The starting design is a nanobody, a single antibody domain of 125 residues. Its target is a TIGR04219 family outer membrane beta-barrel protein from Cellvibrio, shown as a sequence that may be only one domain of it. Residues are numbered sequentially along each chain, not by an antibody scheme.

Target: MKLLSPLVTRSLGAMSLIIASHASADTIFGIYAGAGSWQSEYSGSAGDPSASMDELGFDKNNNTFYYVALEHPIPLIPNIKLQQNDISSRQTGTLTSDFILNNESFGPGSIATDFDLSYTDAVLYYEILDNWLNLDLGITVRKYSGELQARADARTDTVDVDVTLPLGYARFQFDLPLTGFSAGVEANIIKYKDNSVSDYSAKISYMFDSALDLGLEVGYKTASIKIDEDDVITDIRLKGPYAAAIFHF

Starting design: EVQLVESGGGLVEAGGSLRLSCVASGLTFSDYGMAWFRQVPGQEREFVSHITTAGIFKYYADSVKGRFTISRDNAKNAMYLQMNELKPDDTAVYYCAAAPKSRENSKLPENYKFWGQGTQVTVSS

Backbone model:
């Protein structure tokens, strides 16, 4: 788990503890929590001169995520979802040509890399439609706090990532009546100059009808990180299936 | 005319903290990578830290990693250096430098087009 700010984490914990004592029957408060794993496959490249993600040794990796969301009936105050995504990997690869992540040149041969692009999202959204069709629109405030590092022999090239981005947020979900099944899509996107960050998911979920509203969700996520900043260039894509457990109170 | 003006330097005891500021004028700040260099009299300028045009990537000299934090506010045309756990070896004149977006090595002073006048940082033991 990546903790970007103890104050933010404590605030998130405090809000999570404000729980309505009974069912949220579309009227008072809805608290949702989820946790899951995303098996992502890396593609694309980093550096200039570049190295492909394959050359750097990146393949498939399991990324953990979890969230808590509070939905409420107050019309002027948005709903909030707080989500942590742990996206990090340490790999060893073989370069076939020159590679520069930022300042150090690495020639052909063995190379070790660490990518930590973990992030915390605070999603502020309004329910535009809230019936058998659900449409949520809002803004995601995403904080990255990690690093990109390449090492070979005595050479090390490290670039720290510490940025907060506003992304547009949308979620569309179709609830199949009387079945407990739902299907939907969710997206976050931002473009700024030559940089873009986006993620999209498509999912199917089922909520069991029990004393504890437990559910399962499976889906497919795609993430794209395209950065062109001075002497640092990345064009990294992740895609793959995910599964999550969902709790509703 | 392009101007970079540093501020926030001063005298501080070892283990203390300082925050340097660099305010830029006469350029489109968001199109420039920014850096801090420092110089002790009689020595060459030493790379301290660099931040990319949108602030997404940051990098540091090994001697300051973990103690210094670079940041920028493109709305205010300003760059900052938060210096914590200061050591006597950090005593130097600190310079703000700017370069247009490029693929050049950011640790080399010759790759920076604009420079500030410097601010003195003195760390007493």
């Amino acid at each position: 788990m990546k903790l970007l700010s103890p104050l933010v984490t404590r605030s998130l914990g405090a809000m999570s503890l404000i729980i309505a004592s009974h069912a949220s029957a579309d009227t008072i408060f809805g608290i949702y929590a989820g946790a899951g794993s995303w098996q992502s496959e890396y593609s694309g490249s980093a550096g200039d001169p570049s190295a492909s993600m394959d050359e750097l040794g990146f393949d498939k990796n399991n990324n953990t995520f979890y969230y808590v969301a509070l939905e409420h009936p107050i019309p002027l105050i948005p709903n909030i979802k707080l989500q942590q995504n742990d996206i990090s990997s340490r790999q060893t690869g073989t370069l076939t040509s020159d590679f520069i992540l930022n300042n150090e040149s690495f020639g052909p041969g063995s190379i070790a890399t660490d990518f930590d692009l973990s992030y915390t999202d605070a999603v502020l959204y309004y329910e535009i439609l809230d019936n058998w069709l659900n449409l949520d629109l809002g803004i995601t405030v995403r904080k990255y706090s990690g690093e990109l590092q390449a090492r070979a022999d005595a050479r090390t090239d490290t670039v720290d990532v510490d940025v907060t981005l506003p992304l547009g947020y949308a979620r569309f979900q179709f609830d199949l009546p009387l079945t407990g099944f739902s299907a939907g899509v969710e997206a976050n996107i931002i473009k700024y100059k030559d940089n873009s960050v986006s993620d999209y998911s498509a999912k199917i979920s089922y909520m069991f009808d029990s004393a504890l509203d437990l559910g399962l969700e499976v889906g497919y996520k795609t993430a794209s990180i395209k950065i062109d900043e001075d002497d640092v260039i990345t064009d990294i894509r992740l895609k793959g299936p995910y599964a999550a457990a969902i709790f509703h109170f | 005319e392009v101007q970079l003006v540093e501020s926030g330097g001063g005298l501080v005891e070892a283990g203390g903290s300082l925050r340097l500021s660099c305010v830029a004028s006469g350029l489109t700040f968001s199109d420039y990578g920014m850096a801090w260099f420092r110089q002790v009299p009689g020595q060459e300028r030493e790379f301290v830290s660099h931040i990319t045009t949108a602030g997404i990537f940051k990098y540091y000299a090994d001697s300051v990693k973990g103690r210094f934090t670079i940041s920028r506010d493109n709305a205010k045309n300003a760059m900052y250096l938060q210096m914590n756990e200061l050591k006597p070896d950090d005593t130097a004149v600190y310079y703000c430098a700017a370069a247009p977006k490029s693929r050049e090595n950011s640790k080399l002073p010759e790759n920076y087009k604009f420079w500030g006048q410097g601010t003195q940082v003195t760390v007493s033991s």

The effects described here come from a structure prediction model, not from experiments, and real binding may differ.

The binder sits on strands and loops of the target that are rich in acidic residues. Its CDR2 does much of the work. I56 and F57 lie against a greasy patch that includes the target's V163, V159 and I227, while the backbone of K58 pairs with that of D160 and its side chain forms a salt bridge with D162. T52 and T53 hydrogen-bond to E229, and Y59 reaches N102 and D231. CDR3 covers the neighboring loops: K101 and R103 form salt bridges with target aspartates, S102 pairs through its backbone with D231, and S106 hydrogen-bonds to N103. From CDR1, S30 and D31 contact K193.

Trial 1: R103G

This substitution, in CDR3, replaces arginine with glycine. The variant is less likely to bind than the baseline, by the model. In the baseline, R103 forms salt bridges with the target's D48 and D228, hydrogen-bonds to the backbone of D230, and lies against D230, D231 and I233. With G103 the model no longer settles on a placement for the binder. A likely reason is that glycine has no side chain with which to replace any of these contacts. The baseline is unchanged.

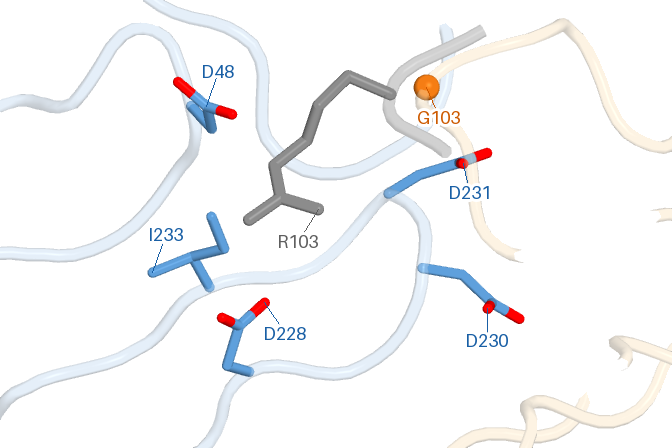
Close-up of R103G, with the old side chain in gray, the new one in orange and target residues D48, D228, D230, D231 and I233 in blue. Dashes in these pictures mark polar contacts in a single prediction; only those that persist from model to model count as bonds in the text.

Trial 2: S106Y

Here the small serine near the end of CDR3 becomes tyrosine. By the model, the variant is less likely to bind. S106 hydrogen-bonds to the target's N103 through both its backbone and its side chain. Y106 leaves the complex without a reliable predicted arrangement. Tyrosine also carries a hydroxyl, so size is the more probable problem: the ring may not fit where serine does. The starting design remains the baseline.

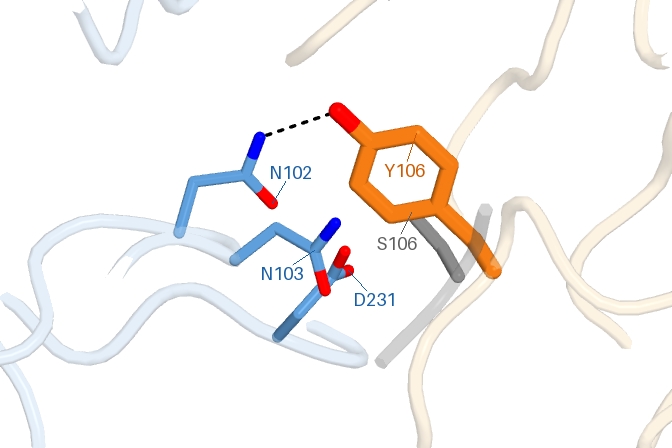
Close-up of S106Y with target residues N102, N103 and D231.

Trial 3: S102K

The substitution puts lysine in place of serine in CDR3. The variant is far more likely to bind, by the model, and becomes the new baseline. The contacts do not explain so large a gain. S102 pairs with D231 backbone to backbone, whereas K102 makes only slight contact with that residue. Elsewhere, T53 now rests on D230 and R103 hydrogen-bonds to the backbone of N102, but S30 and H50 lose hydrogen bonds to K193 and D230. One possible reason is a general attraction between lysine's positive charge and the acidic loop, though no salt bridge appears.

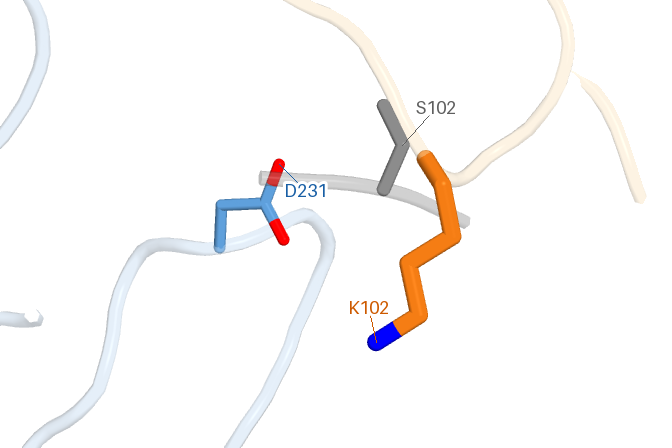
Close-up of S102K with target residue D231.

Trial 4: I56Y

In the middle of CDR2, isoleucine gives way to tyrosine. This makes the design far less likely to bind, by the model. I56 lies against V163, I227 and E229, and its backbone hydrogen-bonds to D162 and E229. With Y56 in this baseline, no dependable placement emerges. Tyrosine is larger and more polar than isoleucine, so it may be hard to accommodate among the present neighbors, which include Y59 of the binder. The S102K design stays the baseline.

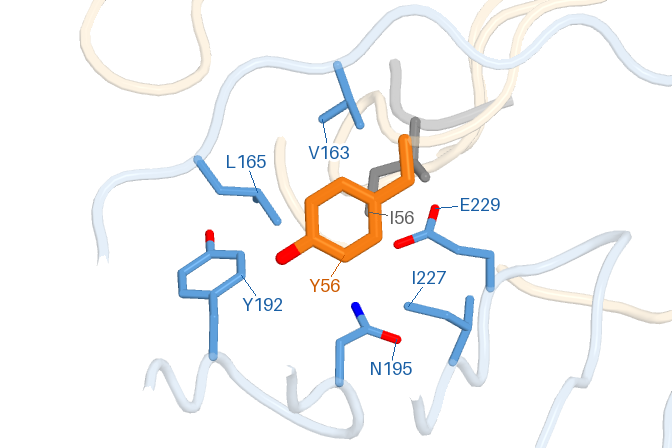
Close-up of I56Y with target residues V163, L165, Y192, N195, I227 and E229.

Trial 5: R103S

Position 103 now receives serine, which is short and polar. The variant is far less likely to bind, by the model. In this baseline, R103 hydrogen-bonds to the backbone of the target's N102 and lies against D231. The S103 variant has no well-defined predicted pose. Serine can hydrogen-bond, but it is probably too short to stand in for arginine's reach. The baseline does not move.

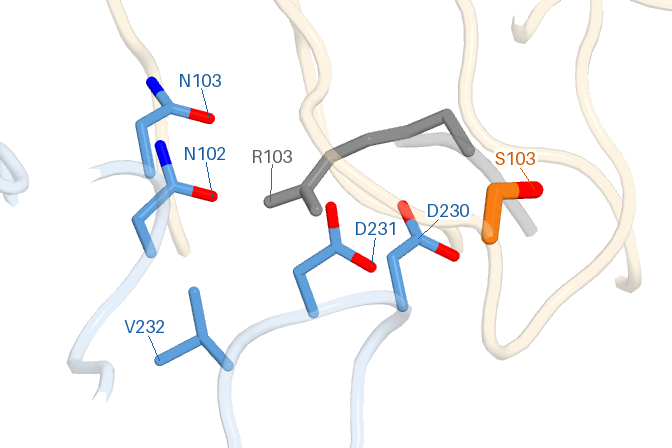
Close-up of R103S with target residues N102, N103, D230, D231 and V232.

Trial 6: R103L

Leucine at the same position keeps some bulk but gives up polarity. Again the variant is far less likely to bind, by the model. The contacts at stake are those of the previous trial, the hydrogen bond to the backbone of N102 and the packing against D231, and with L103 the model finds no convincing arrangement. Leucine's side chain cannot hydrogen-bond, which probably suits this polar, acidic loop poorly. The baseline is kept.

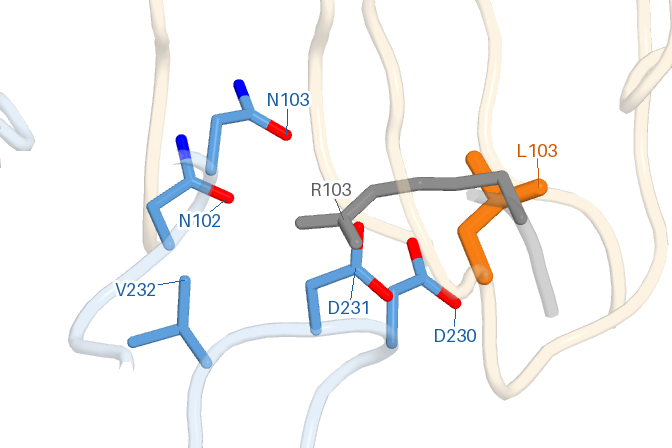
Close-up of R103L with target residues N102, N103, D230, D231 and V232.

Trial 7: G33K

This substitution gives CDR1 a long, charged side chain where glycine has none. The variant is far less likely to bind, by the model, even though its local contacts look richer. G33 only brushes D230, while K33 forms a salt bridge with D231, and R103 gains one with D48. In exchange, the backbone pairing between I56 and D162 is lost, as is R103's hydrogen bond to the backbone of N102. Lysine's bulk may disturb the fit of the neighboring loops. The baseline stands.

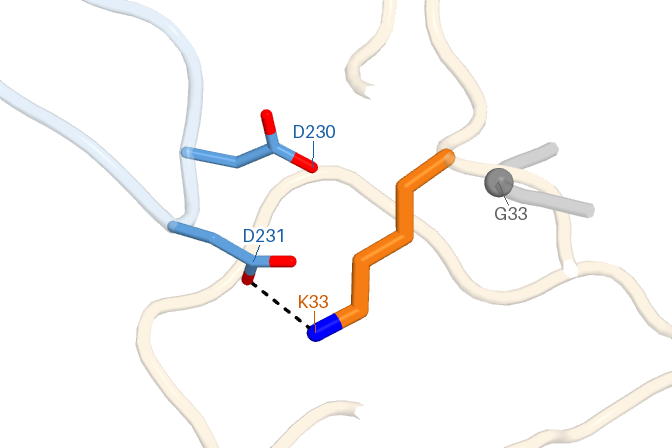
Close-up of G33K with target residues D230 and D231.

Trial 8: I56H

Histidine takes the place of isoleucine in CDR2. The result is far less likely to bind, by the model. I56 contacts V163, I227 and E229 and pairs through its backbone with D162; H56 yields no trustworthy pose. Histidine is more polar than isoleucine, a probable handicap beside V163 and I227. The baseline still carries I56.

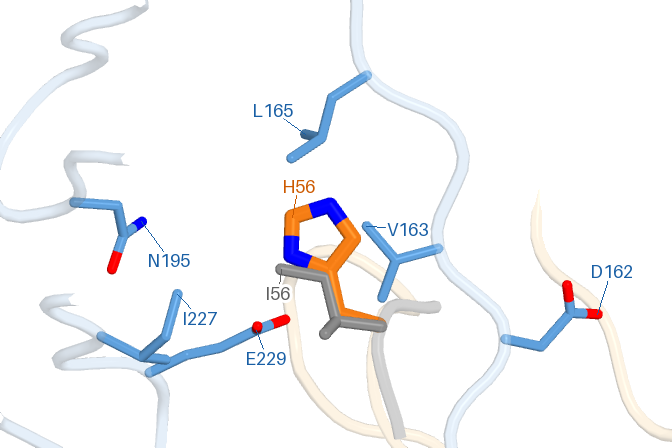
Close-up of I56H with target residues D162, V163, L165, N195, I227 and E229.

Trial 9: Y59T

Near the end of CDR2, a large aromatic residue becomes a small polar one. The variant is more likely to bind, by the model, and is the new baseline, carrying both S102K and Y59T. Y59 makes only light contact with the target's N102, N103 and T158, while T59 hydrogen-bonds to N102. A small polar side chain probably suits this asparagine better than a ring that finds little to rest on. Other contacts shift both ways: R103 gains a salt bridge with D48, and K107 loses one with E104.

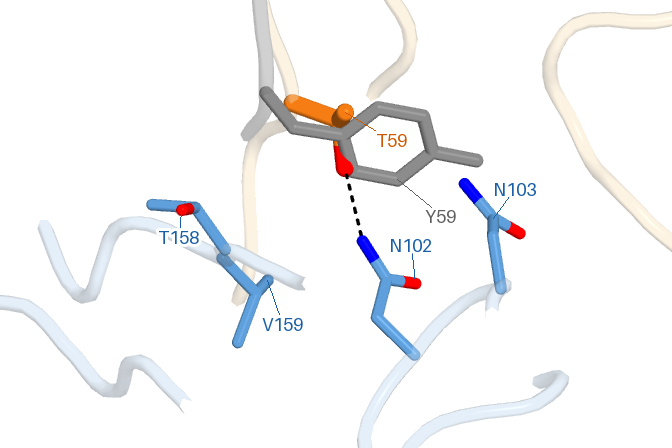
Close-up of Y59T with target residues N102, N103, T158 and V159.

Trial 10: R103Y

Tyrosine is placed at position 103, now in the presence of T59. This leaves the design far less likely to bind, by the model. R103 forms a salt bridge with D48 and hydrogen-bonds through its backbone to D231, and Y103 brings no reliable placement. A rigid aromatic ring is probably a poor substitute for arginine's flexible, charged chain. The baseline is retained.

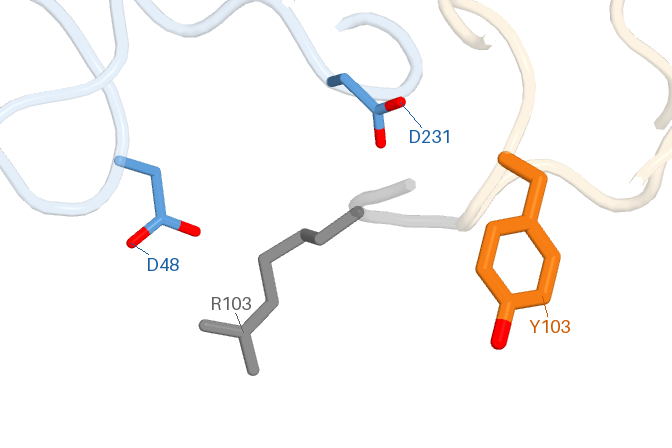
Close-up of R103Y laid onto the earlier design's pose, with target residues D48 and D231.

Trial 11: I56Y

The substitution from trial 4 returns, this time alongside T59 instead of Y59. Now the variant is more likely to bind, by the model, and it becomes the baseline. Y56 keeps the backbone pairing with D162 and the packing against V163 and E229, and its backbone hydrogen-bonds to E229; packing on I227 is lost. Residue 59 is the only difference between the two baselines, so the effect of Y56 depends on it. Perhaps the smaller threonine leaves more room, although the contacts do not prove this.

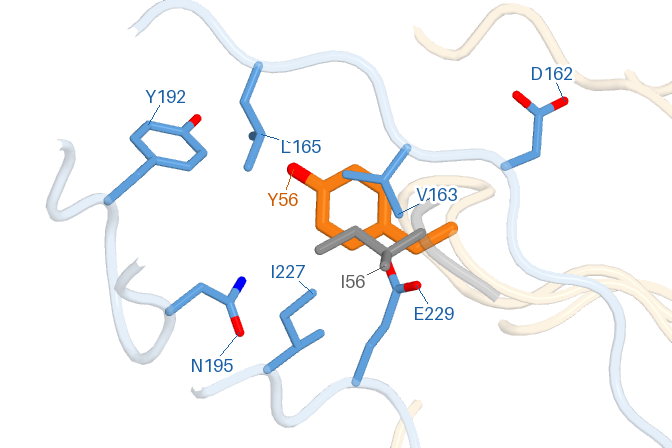
Close-up of I56Y with target residues D162, V163, L165, Y192, N195, I227 and E229.

Trial 12: S106G

Serine 106 in CDR3 is trimmed to glycine. The variant is less likely to bind, by the model. The backbone hydrogen bond to the target's N103 survives, but the one made by the serine side chain disappears. That loss is the likeliest reason, since glycine has nothing to offer in its place. The baseline keeps S106.

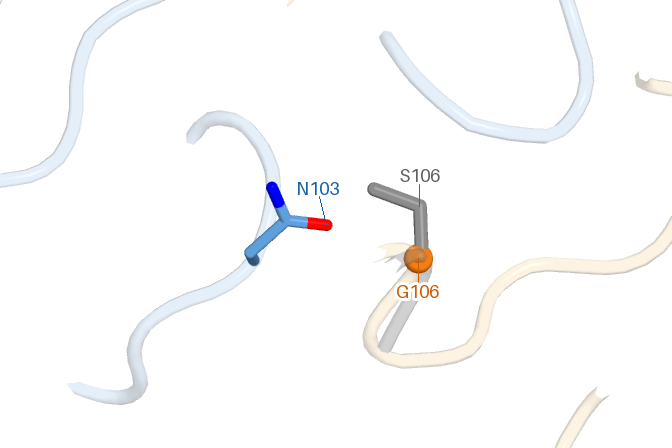
Close-up of S106G with target residue N103.

Trial 13: N105T

Threonine replaces asparagine, also in CDR3. It makes the design far less likely to bind, by the model. N105 rests against the target's N103, and T105 hydrogen-bonds to that same residue, so the local contacts do not account for the drop. Farther away, T53 loses its hydrogen bond to D230, while R103 gains a salt bridge with D48. The cause remains open, and the baseline is unchanged.

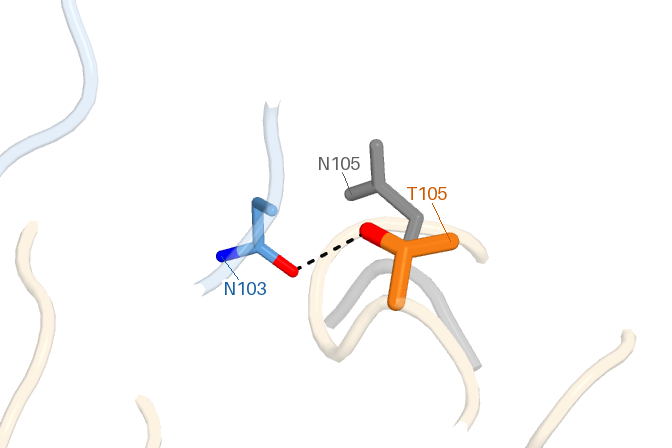
Close-up of N105T with target residue N103.

Trial 14: R103Q

Glutamine at position 103 is long and polar like arginine, but uncharged. The variant is about as likely to bind as the baseline, by the model, so the baseline stays. R103 hydrogen-bonds to the backbones of N102, D230 and D231, whereas Q103 only grazes D231. Y56 gains contact with I227, which may offset part of the loss. Glutamine's length and polarity could make it a tolerable replacement, though its few contacts do not show how.

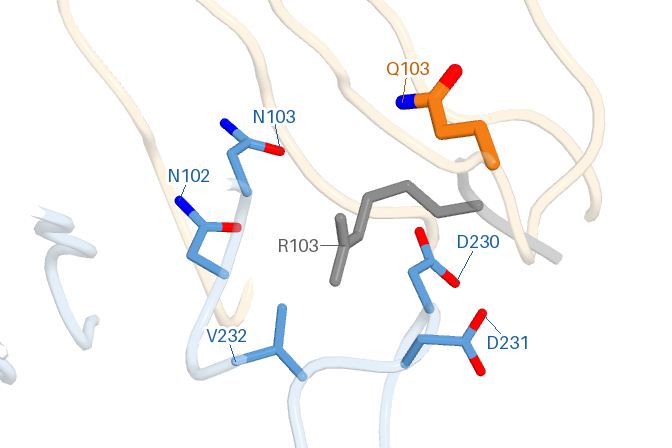
Close-up of R103Q with target residues N102, N103, D230, D231 and V232.

Trial 15: K58L

In CDR2, charged lysine becomes greasy leucine. There is little to separate the two: the variant is about as likely to bind, by the model. L58 loses the salt bridge with D162 but still lies against that residue, and its backbone still pairs with D160. These shared contacts probably matter more here than the charge. The baseline retains K58.

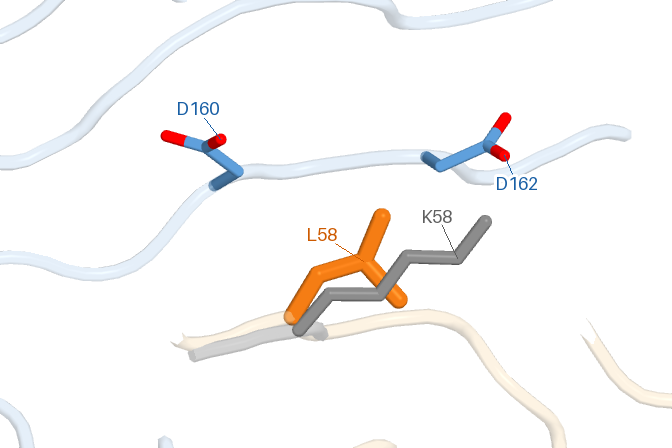
Close-up of K58L with target residues D160 and D162.

Trial 16: Y56D

The tyrosine at position 56 is exchanged for aspartate. This variant is far less likely to bind, by the model. Y56 lies against V163 and E229 and pairs through its backbone with D162, but D56 gives no settled pose. A negative charge close to E229 and D162 is probably repelled, and aspartate is a poor partner for V163. The baseline is kept.

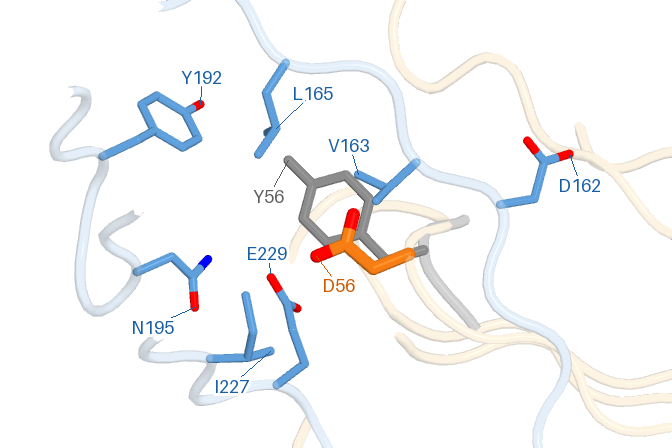
Close-up of Y56D with target residues D162, V163, L165, Y192, N195, I227 and E229.

The best design overall is the one reached in trial 11, which carries S102K, Y59T and I56Y. It is far more likely to bind than the starting design, by the model.

Final design: EVQLVESGGGLVEAGGSLRLSCVASGLTFSDYGMAWFRQVPGQEREFVSHITTAGYFKTYADSVKGRFTISRDNAKNAMYLQMNELKPDDTAVYYCAAAPKKRENSKLPENYKFWGQGTQVTVSS

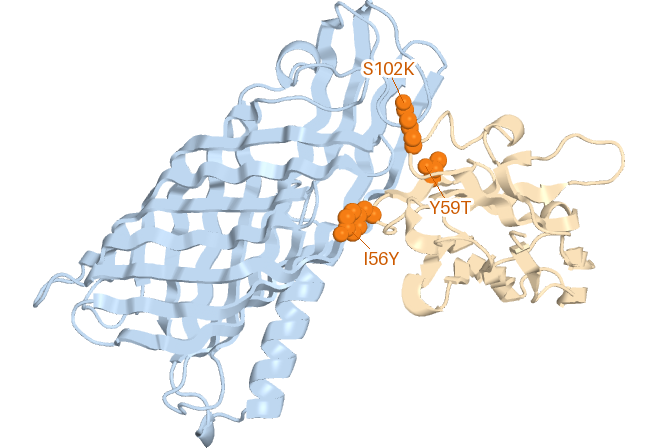
The whole final complex, with the target in pale blue, the binder in pale orange and the side chains that differ from the start as orange spheres.

What this target asks of a binder

The predictions favor a CDR2 that pairs with the target's strand through its backbone, at positions 56 and 58, and fills the greasy patch with F57. Position 56 suits isoleucine, or tyrosine once residue 59 is threonine; histidine, tried only beside Y59, and aspartate are best avoided. Position 59 favors a small polar side chain that can reach N102. At 58, lysine and leucine do about equally well, so its salt bridge seems dispensable.

In CDR3, position 103 favors a long, polar side chain facing the acidic loop. Arginine serves throughout and glutamine matches it in the latest baseline, while glycine, serine, leucine and tyrosine all do worse in earlier ones. Lysine at 102 brings the largest predicted gain, for reasons the contacts leave unclear. Position 106 wants a side chain that is small yet able to hydrogen-bond to N103, as serine is; glycine gives too little and tyrosine is probably too big. Asparagine at 105 is better kept than changed to threonine. In CDR1, glycine 33 is better left without a side chain as bulky as lysine, even when a new salt bridge looks attractive.